User: The target is a Rieske 2Fe-2S domain-containing protein from Bacillaceae.

Target sequence: MNEMGGKLMEKHVLCDKEKLEIGDKEIFQVGRISIVLIRTEDGFHAMRNVCPHQGGPLGKGALQGAALPSDVGEYCYDKKRDVLYCPWHHWDFDVKNGCSIRNPESVKVKTYKVSVEEESVVLYK

Starting nanobody, numbered sequentially along the chain: QVQLVESGGGLVQPGRSLRLSCAASGYIESDSVMAWYRQAPGKQRELVASIYLNGFAYYADSVKGRFTISRDNGKNTVYLQMNSLKPEDTAVYYCNVMGSDYWGQGTQVTVSS

Backbone model:
């Protein structure tokens, strides 16, 4: 049993770190919880795989602002947000903290700590 | 393990009210969103309302203004107050921890004259 910040956490190995390229995401079932794992230039991020709007599967949505460089005219302002769009009604969530872009004070998707350990992506919950 | 048990369903006439309860036992992760879903015969299960630990709630358009979700964190219970019921609200209503496979067995609501 792993501890983090005084809270006991379970460790779950999801996959080999090379399974996902930057810009990829994949849905995992971790126990009874559905989770989407996302790889960006900043590393790996994990969110509960549900849009709180109408229950849509966030992991089936589009990832925008994935940090792949453009070949043409890249500007450096505001390129740092990776956002996952719900496929049903385009609600959008910051992948790092789970907050809704449109209503960050009130709407949030639960996120989970992930790290790369011994070449595997590991989730703590 | 989490167990969810719904109650409060029944047969009512249009325009009447019902209050559903969902009693949860076991550990639910902090910041989990609790939800009511419903499924009418031959239709897909749909979200009715959801509620955060802090009380913020979201509603499907079809029930907005008529239904109210609430939670009592001390009793680990979620409620759905259903006012101005219509025949279209007839369904089995399920409680769920959103994004999980934790579901109750459901409670039948039938709105019929």
């Amino acid at each position: 049993m792993n501890e983090m910040g005084g809270k006991l956490m379970e460790k779950h190995v999801l996959c080999d770190k090379e399974k996902l390229e930057i810009g990829d995401k994949e849905i995992f079932q971790v126990g009874r919880i559905s989770i989407v794992l996302i790889r960006t230039e900043d590393g790996f991020h994990a969110m509960r795989n549900v849009c709180p709007h109408q229950g849509g599967p966030l992991g089936k949505g589009a990832l925008q602002g994935a940090a792949l460089p453009s070949d043409v005219g890249e500007y450096c302002y505001d390129k740092k947000r990776d956002v996952l769009y719900c496929p049903w009604h385009h609600w959008d969530f910051d992948v790092k903290n789970g907050c809704s872009i449109r209503n960050p004070e009130s709407v949030k998707v639960k996120t989970y700590k992930v790290s790369v350990e011994e070449e595997s992506v590991v989730l703590y919950k | 393990q989490v167990q969810l048990v719904e109650s409060g369903g029944g047969l009512v006439q249009p325009g009447r009210s019902l209050r559903l309860s969902c009693a949860a036992s076991g550990y639910i992760e902090s910041d989990s969103v609790m939800a009511w879903y419903r499924q009418a015969p031959g239709k897909q299960r749909e979200l009715v309302a959801s509620i955060y630990l802090n009380g913020f709630a979201y509603y499907a358009d079809s029930v907005k203004g008529r239904f109210t979700i609430s939670r009592d964190n001390g009793k680990n219970t979620v409620y759905l107050q259903m006012n101005s019921l219509k025949p279209e609200d007839t369904a089995v209503y399920y409680c769920n921890v959103m994004g999980s496979d934790y579901w109750g067995q459901g409670t039948q609501v039938t709105v019929s004259s």

Reply: All structures and binding effects discussed here are computed predictions, and none has been measured.

User: The first candidate is E29L, in the binder's CDR1. What does the glutamate touch, and what happens?

Reply: The starting design has no reliable placement on the target, so no contacts can be assigned. The mutation is expected to hurt. Placement stays uncertain, though losing the negative charge may matter.

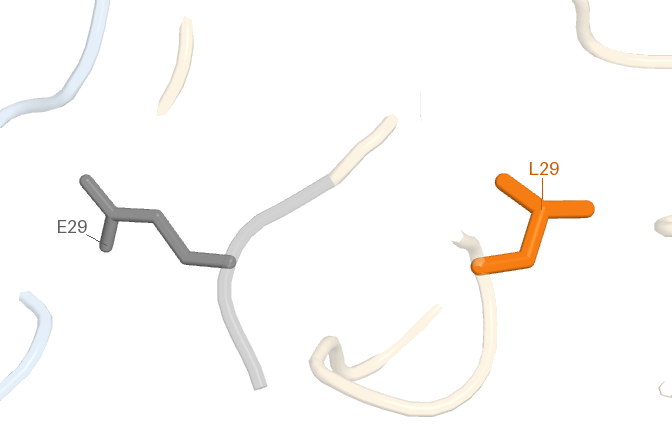
Overlay at binder E29L, with no target residue near enough to draw; close-ups show old side chains gray, new ones orange and target residues blue. The close-ups each come from a single predicted structure, whose polar contacts are dashed; only those that persist from model to model count as bonds in the text.

User: What about G99R, in CDR3 of the starting design?

Reply: The glycine's partners are likewise unknown. Computed binding goes down, still without a settled pose. A long, charged side chain may fit poorly where there was none.

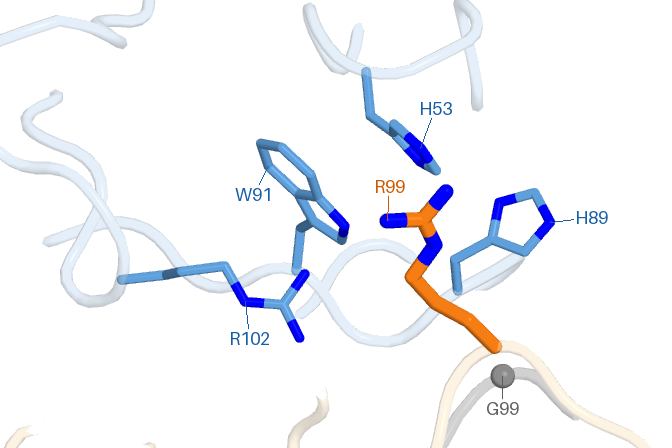
Overlay at G99R, with target H53, H89, W91 and R102.

User: And E29Y, an aromatic ring in place of the glutamate?

Reply: It is expected to hurt. No contacts can be trusted, but like leucine, tyrosine removes the charge.

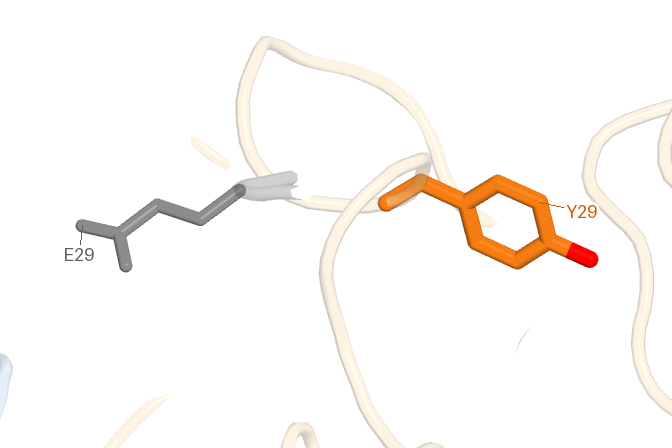
Overlay at E29Y, with no target residue near enough to draw.

User: How does the shorter acid, E29D, fare?

Reply: Computed binding is about unchanged, and the pose remains unresolved. Together, these candidates suggest that charge matters more than length at position 29.

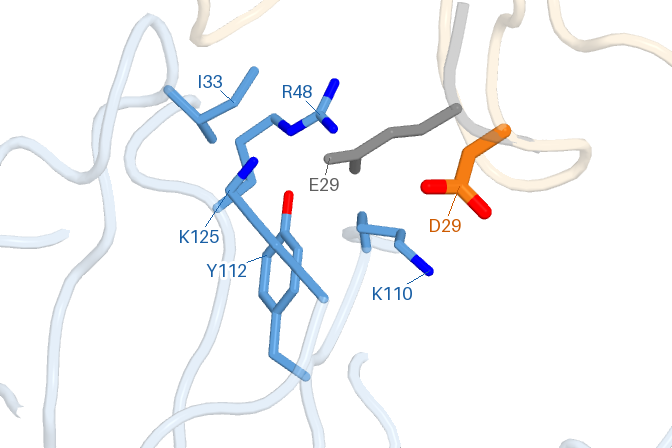
E29D with target I33, R48, K110, Y112 and K125.

User: What does D101Y do in CDR3?

Reply: With the aspartate's partners unknown, the swap to a bulky ring is expected to hurt. No dependable pose emerges to explain why.

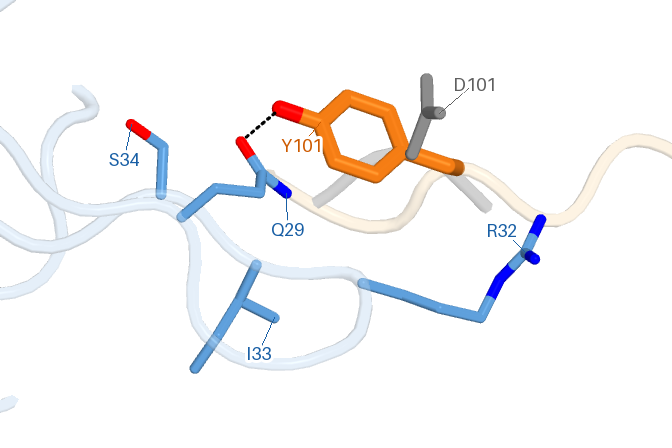
D101Y with target Q29, R32, I33 and S34.

User: In CDR2, what about Y52R?

Reply: This tyrosine has no assignable contacts either. Computed binding goes down and the binder stays unplaced; the position may dislike a charge.

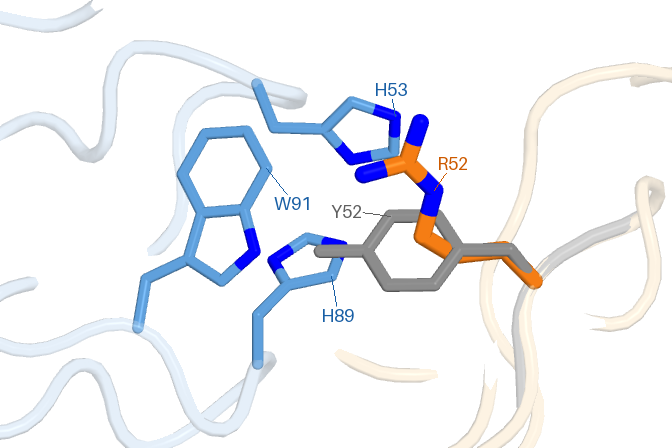
Overlay at Y52R, with target H53, H89 and W91.

User: And D101V, a small hydrophobic replacement?

Reply: Computed binding goes down, with no clear pose. Valine and tyrosine differ greatly in size, so losing the aspartate is the likelier common cause.

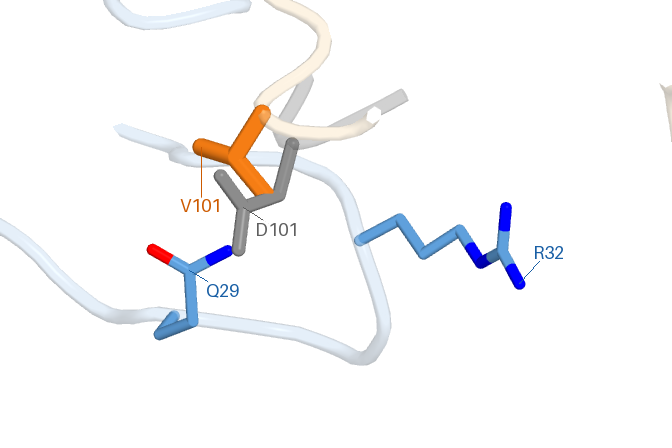
D101V with target Q29 and R32.

User: What happens with S32G, in CDR1?

Reply: Removing this side chain, whose partners are undetermined, is expected to hurt. Placement is still doubtful, so a lost hydroxyl or a floppier loop is only a guess.

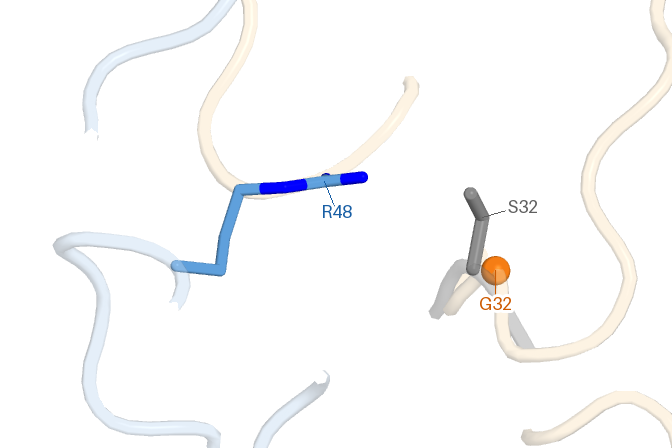
S32G with target R48.

User: How about Y52E?

Reply: Putting an acid in the tyrosine's place is expected to hurt. There are no reliable contacts, but both charges now fare poorly, hinting at a nonpolar setting.

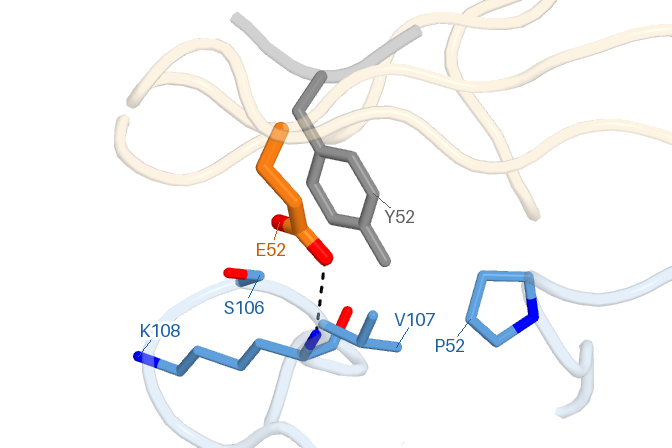
Y52E with target P52, S106, V107 and K108.

User: What does Y58F do, also in CDR2?

Reply: It removes just the hydroxyl from a tyrosine with no established contacts. Computed binding goes up, making this the best design so far. The binder now has a credible pose, with F58 resting against target P52, H53, W91 and V107. This largely nonpolar patch probably welcomes a ring with no polar group to bury.

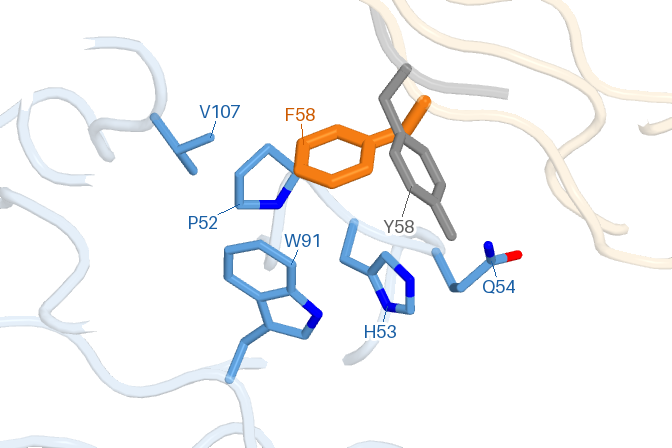
Y58F with target P52, H53, Q54, W91 and V107.

User: Keeping Y58F, what about D31E in CDR1?

Reply: Binder D31 lies against target K110 and forms a salt bridge with it. Lengthening it is expected to help, and Y58F+D31E becomes the best design so far. Yet E31 only grazes target K108 and K110, and binder E29 loses its packing on K110, so the contacts don't explain the gain.

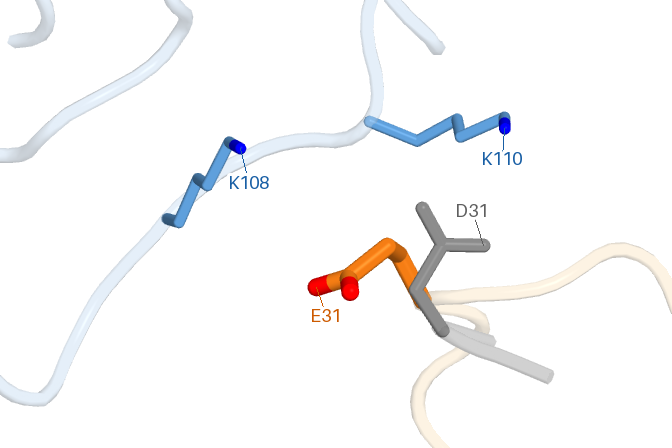
D31E with target K108 and K110.

User: On that design, how does F58K fare?

Reply: The phenylalanine sits on target P52, H53, W91 and V107. With lysine, computed binding goes down sharply and the pose becomes unreliable. A flexible, charged chain is probably a poor substitute for a ring on that patch.

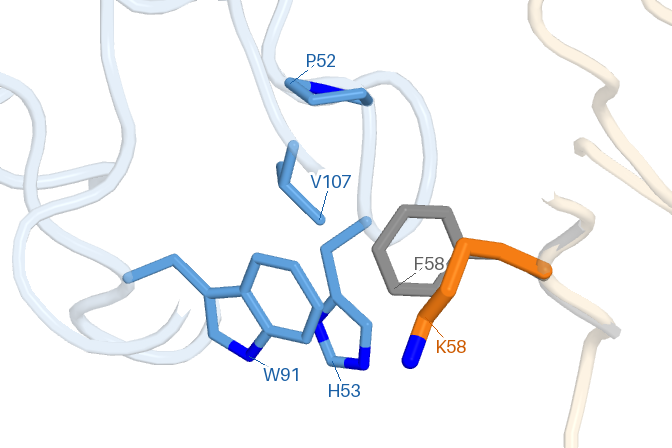
F58K with target P52, H53, W91 and V107.

User: And D101L, on Y58F+D31E?

Reply: Binder D101 packs against target R32 and hydrogen-bonds to it through the backbone. Leucine is expected to hurt badly, and no trustworthy pose remains. Leucine has the same backbone groups, so aspartate probably helps by holding the loop's shape or complementing the arginine's charge.

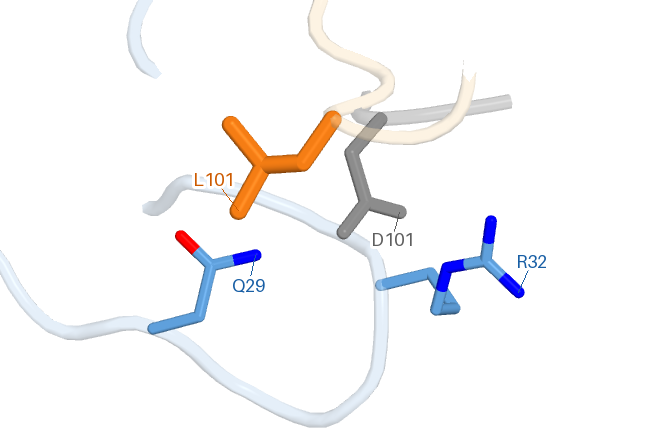
Overlay at D101L, with target Q29 and R32.

User: What about G99D on the same design?

Reply: Binder G99 makes a backbone-to-backbone hydrogen bond with target S34, in a strand. Computed binding goes down steeply, and the binder loses its defined placement. Since arginine also fares poorly, this close approach may need glycine's small size or backbone freedom.

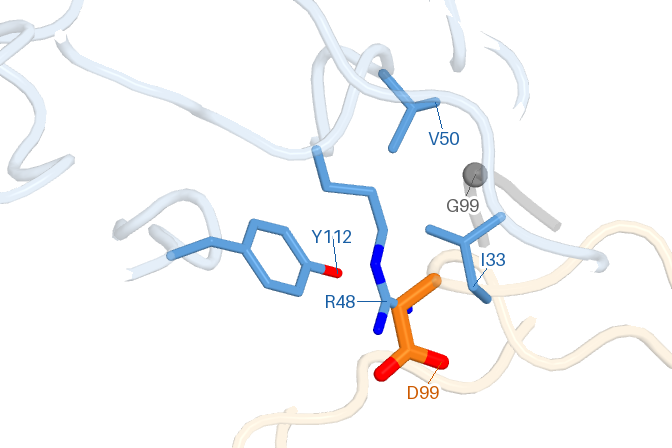
Overlay at G99D, with target I33, R48, V50 and Y112.

User: What happens when Y52L is added to Y58F+D31E?

Reply: Binder Y52 touches target P52, V107 and K108, and hydrogen-bonds to the K108 backbone. The mutation is expected to help, so Y58F+D31E+Y52L is the best design so far. L52 touches only V107, but binder N54 gains a hydrogen bond to the backbone of target S106, and binder E29 packs on target K110 again. A smaller, uncharged side chain may let its neighbors settle closer.

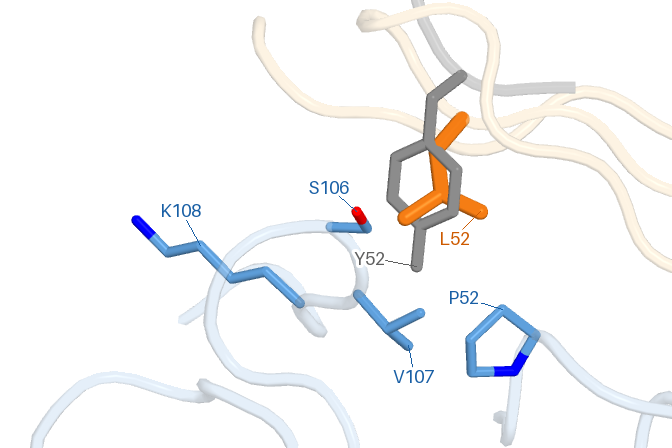
Y52L with target P52, S106, V107 and K108.

User: With Y52L in place, what does D101L do?

Reply: Here D101 has a salt bridge to target R32, besides its packing and backbone hydrogen bonds. Computed binding goes down a long way, and L101 keeps no consistent contact.

The interface shifts too. Binder Y59 and M98 lose their backbone hydrogen bonds to target Q54 and R48, and binder S30 trades its backbone bond to target K110 for a side-chain one. Binder L52 and M98 pick up packing on target P52 and G55, respectively. The aspartate appears to steady more than its own loop.

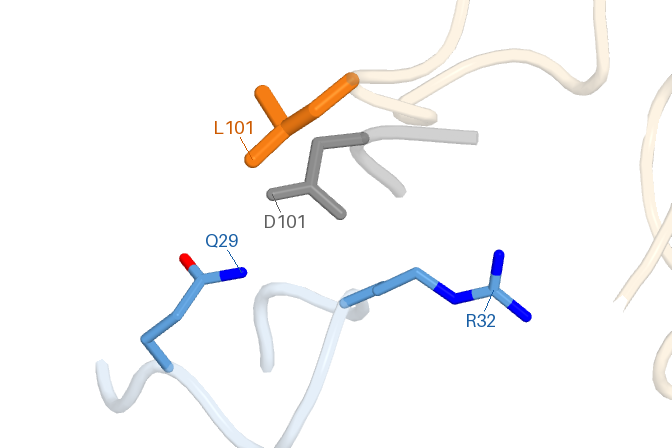
D101L with target Q29 and R32.

User: And F58L, on Y58F+D31E+Y52L?

Reply: F58 covers target P52, H53, W91 and V107. Leucine is expected to hurt. It keeps P52 and W91 but misses H53 and V107, while binder Y59 loses its backbone hydrogen bond to target Q54. It is probably too small to span the patch as the flat ring does.

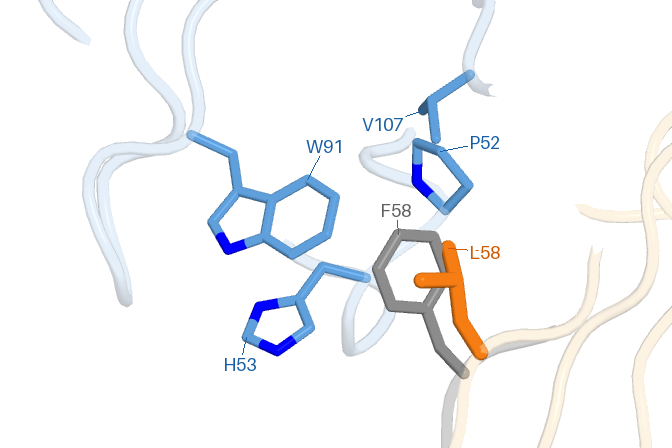
F58L with target P52, H53, W91 and V107.

User: Which design is best overall?

Reply: Y58F+D31E+Y52L, with far better predicted binding than the start and a confidently modelled interface.

Its sequence is: QVQLVESGGGLVQPGRSLRLSCAASGYIESESVMAWYRQAPGKQRELVASILLNGFAFYADSVKGRFTISRDNGKNTVYLQMNSLKPEDTAVYYCNVMGSDYWGQGTQVTVSS

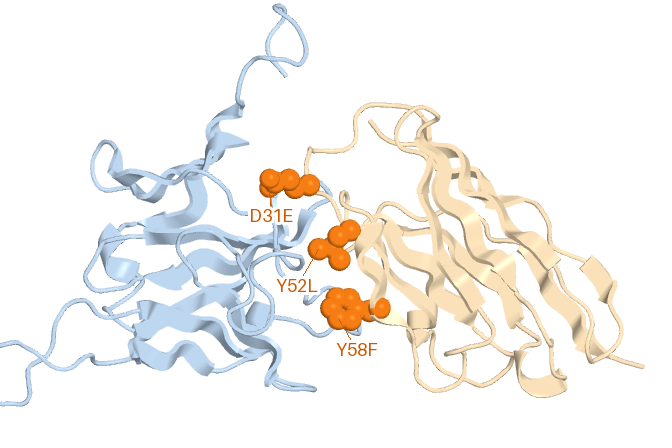
The final complex, with the target pale blue, the binder pale orange and side chains that differ from the start as orange spheres.

User: What does this target want from a binder?

Reply: The predictions favor a nonpolar CDR2 face, with acidic residues in CDR1 and CDR3. Binder position 58 suits phenylalanine, spanning target P52, H53, W91 and V107; tyrosine, leucine and especially lysine do worse. Position 52 suits leucine against target V107, while either charge is disfavored, though the charges are tested only on the poorly placed starting design.

In the final model, the acids meet the target's basic residues. Binder E29 forms salt bridges with target R48 and K125, binder E31 with target K108, and binder D101 with target R32. Aspartate looks tolerable at 29, but hydrophobic replacements are best avoided at both 29 and 101.

The predictions also favor keeping binder S32, which hydrogen-bonds to target R48, and binder G99, whose backbone pairs with target S34. Avoid stripping the side chain from 32 or adding a charged one at 99.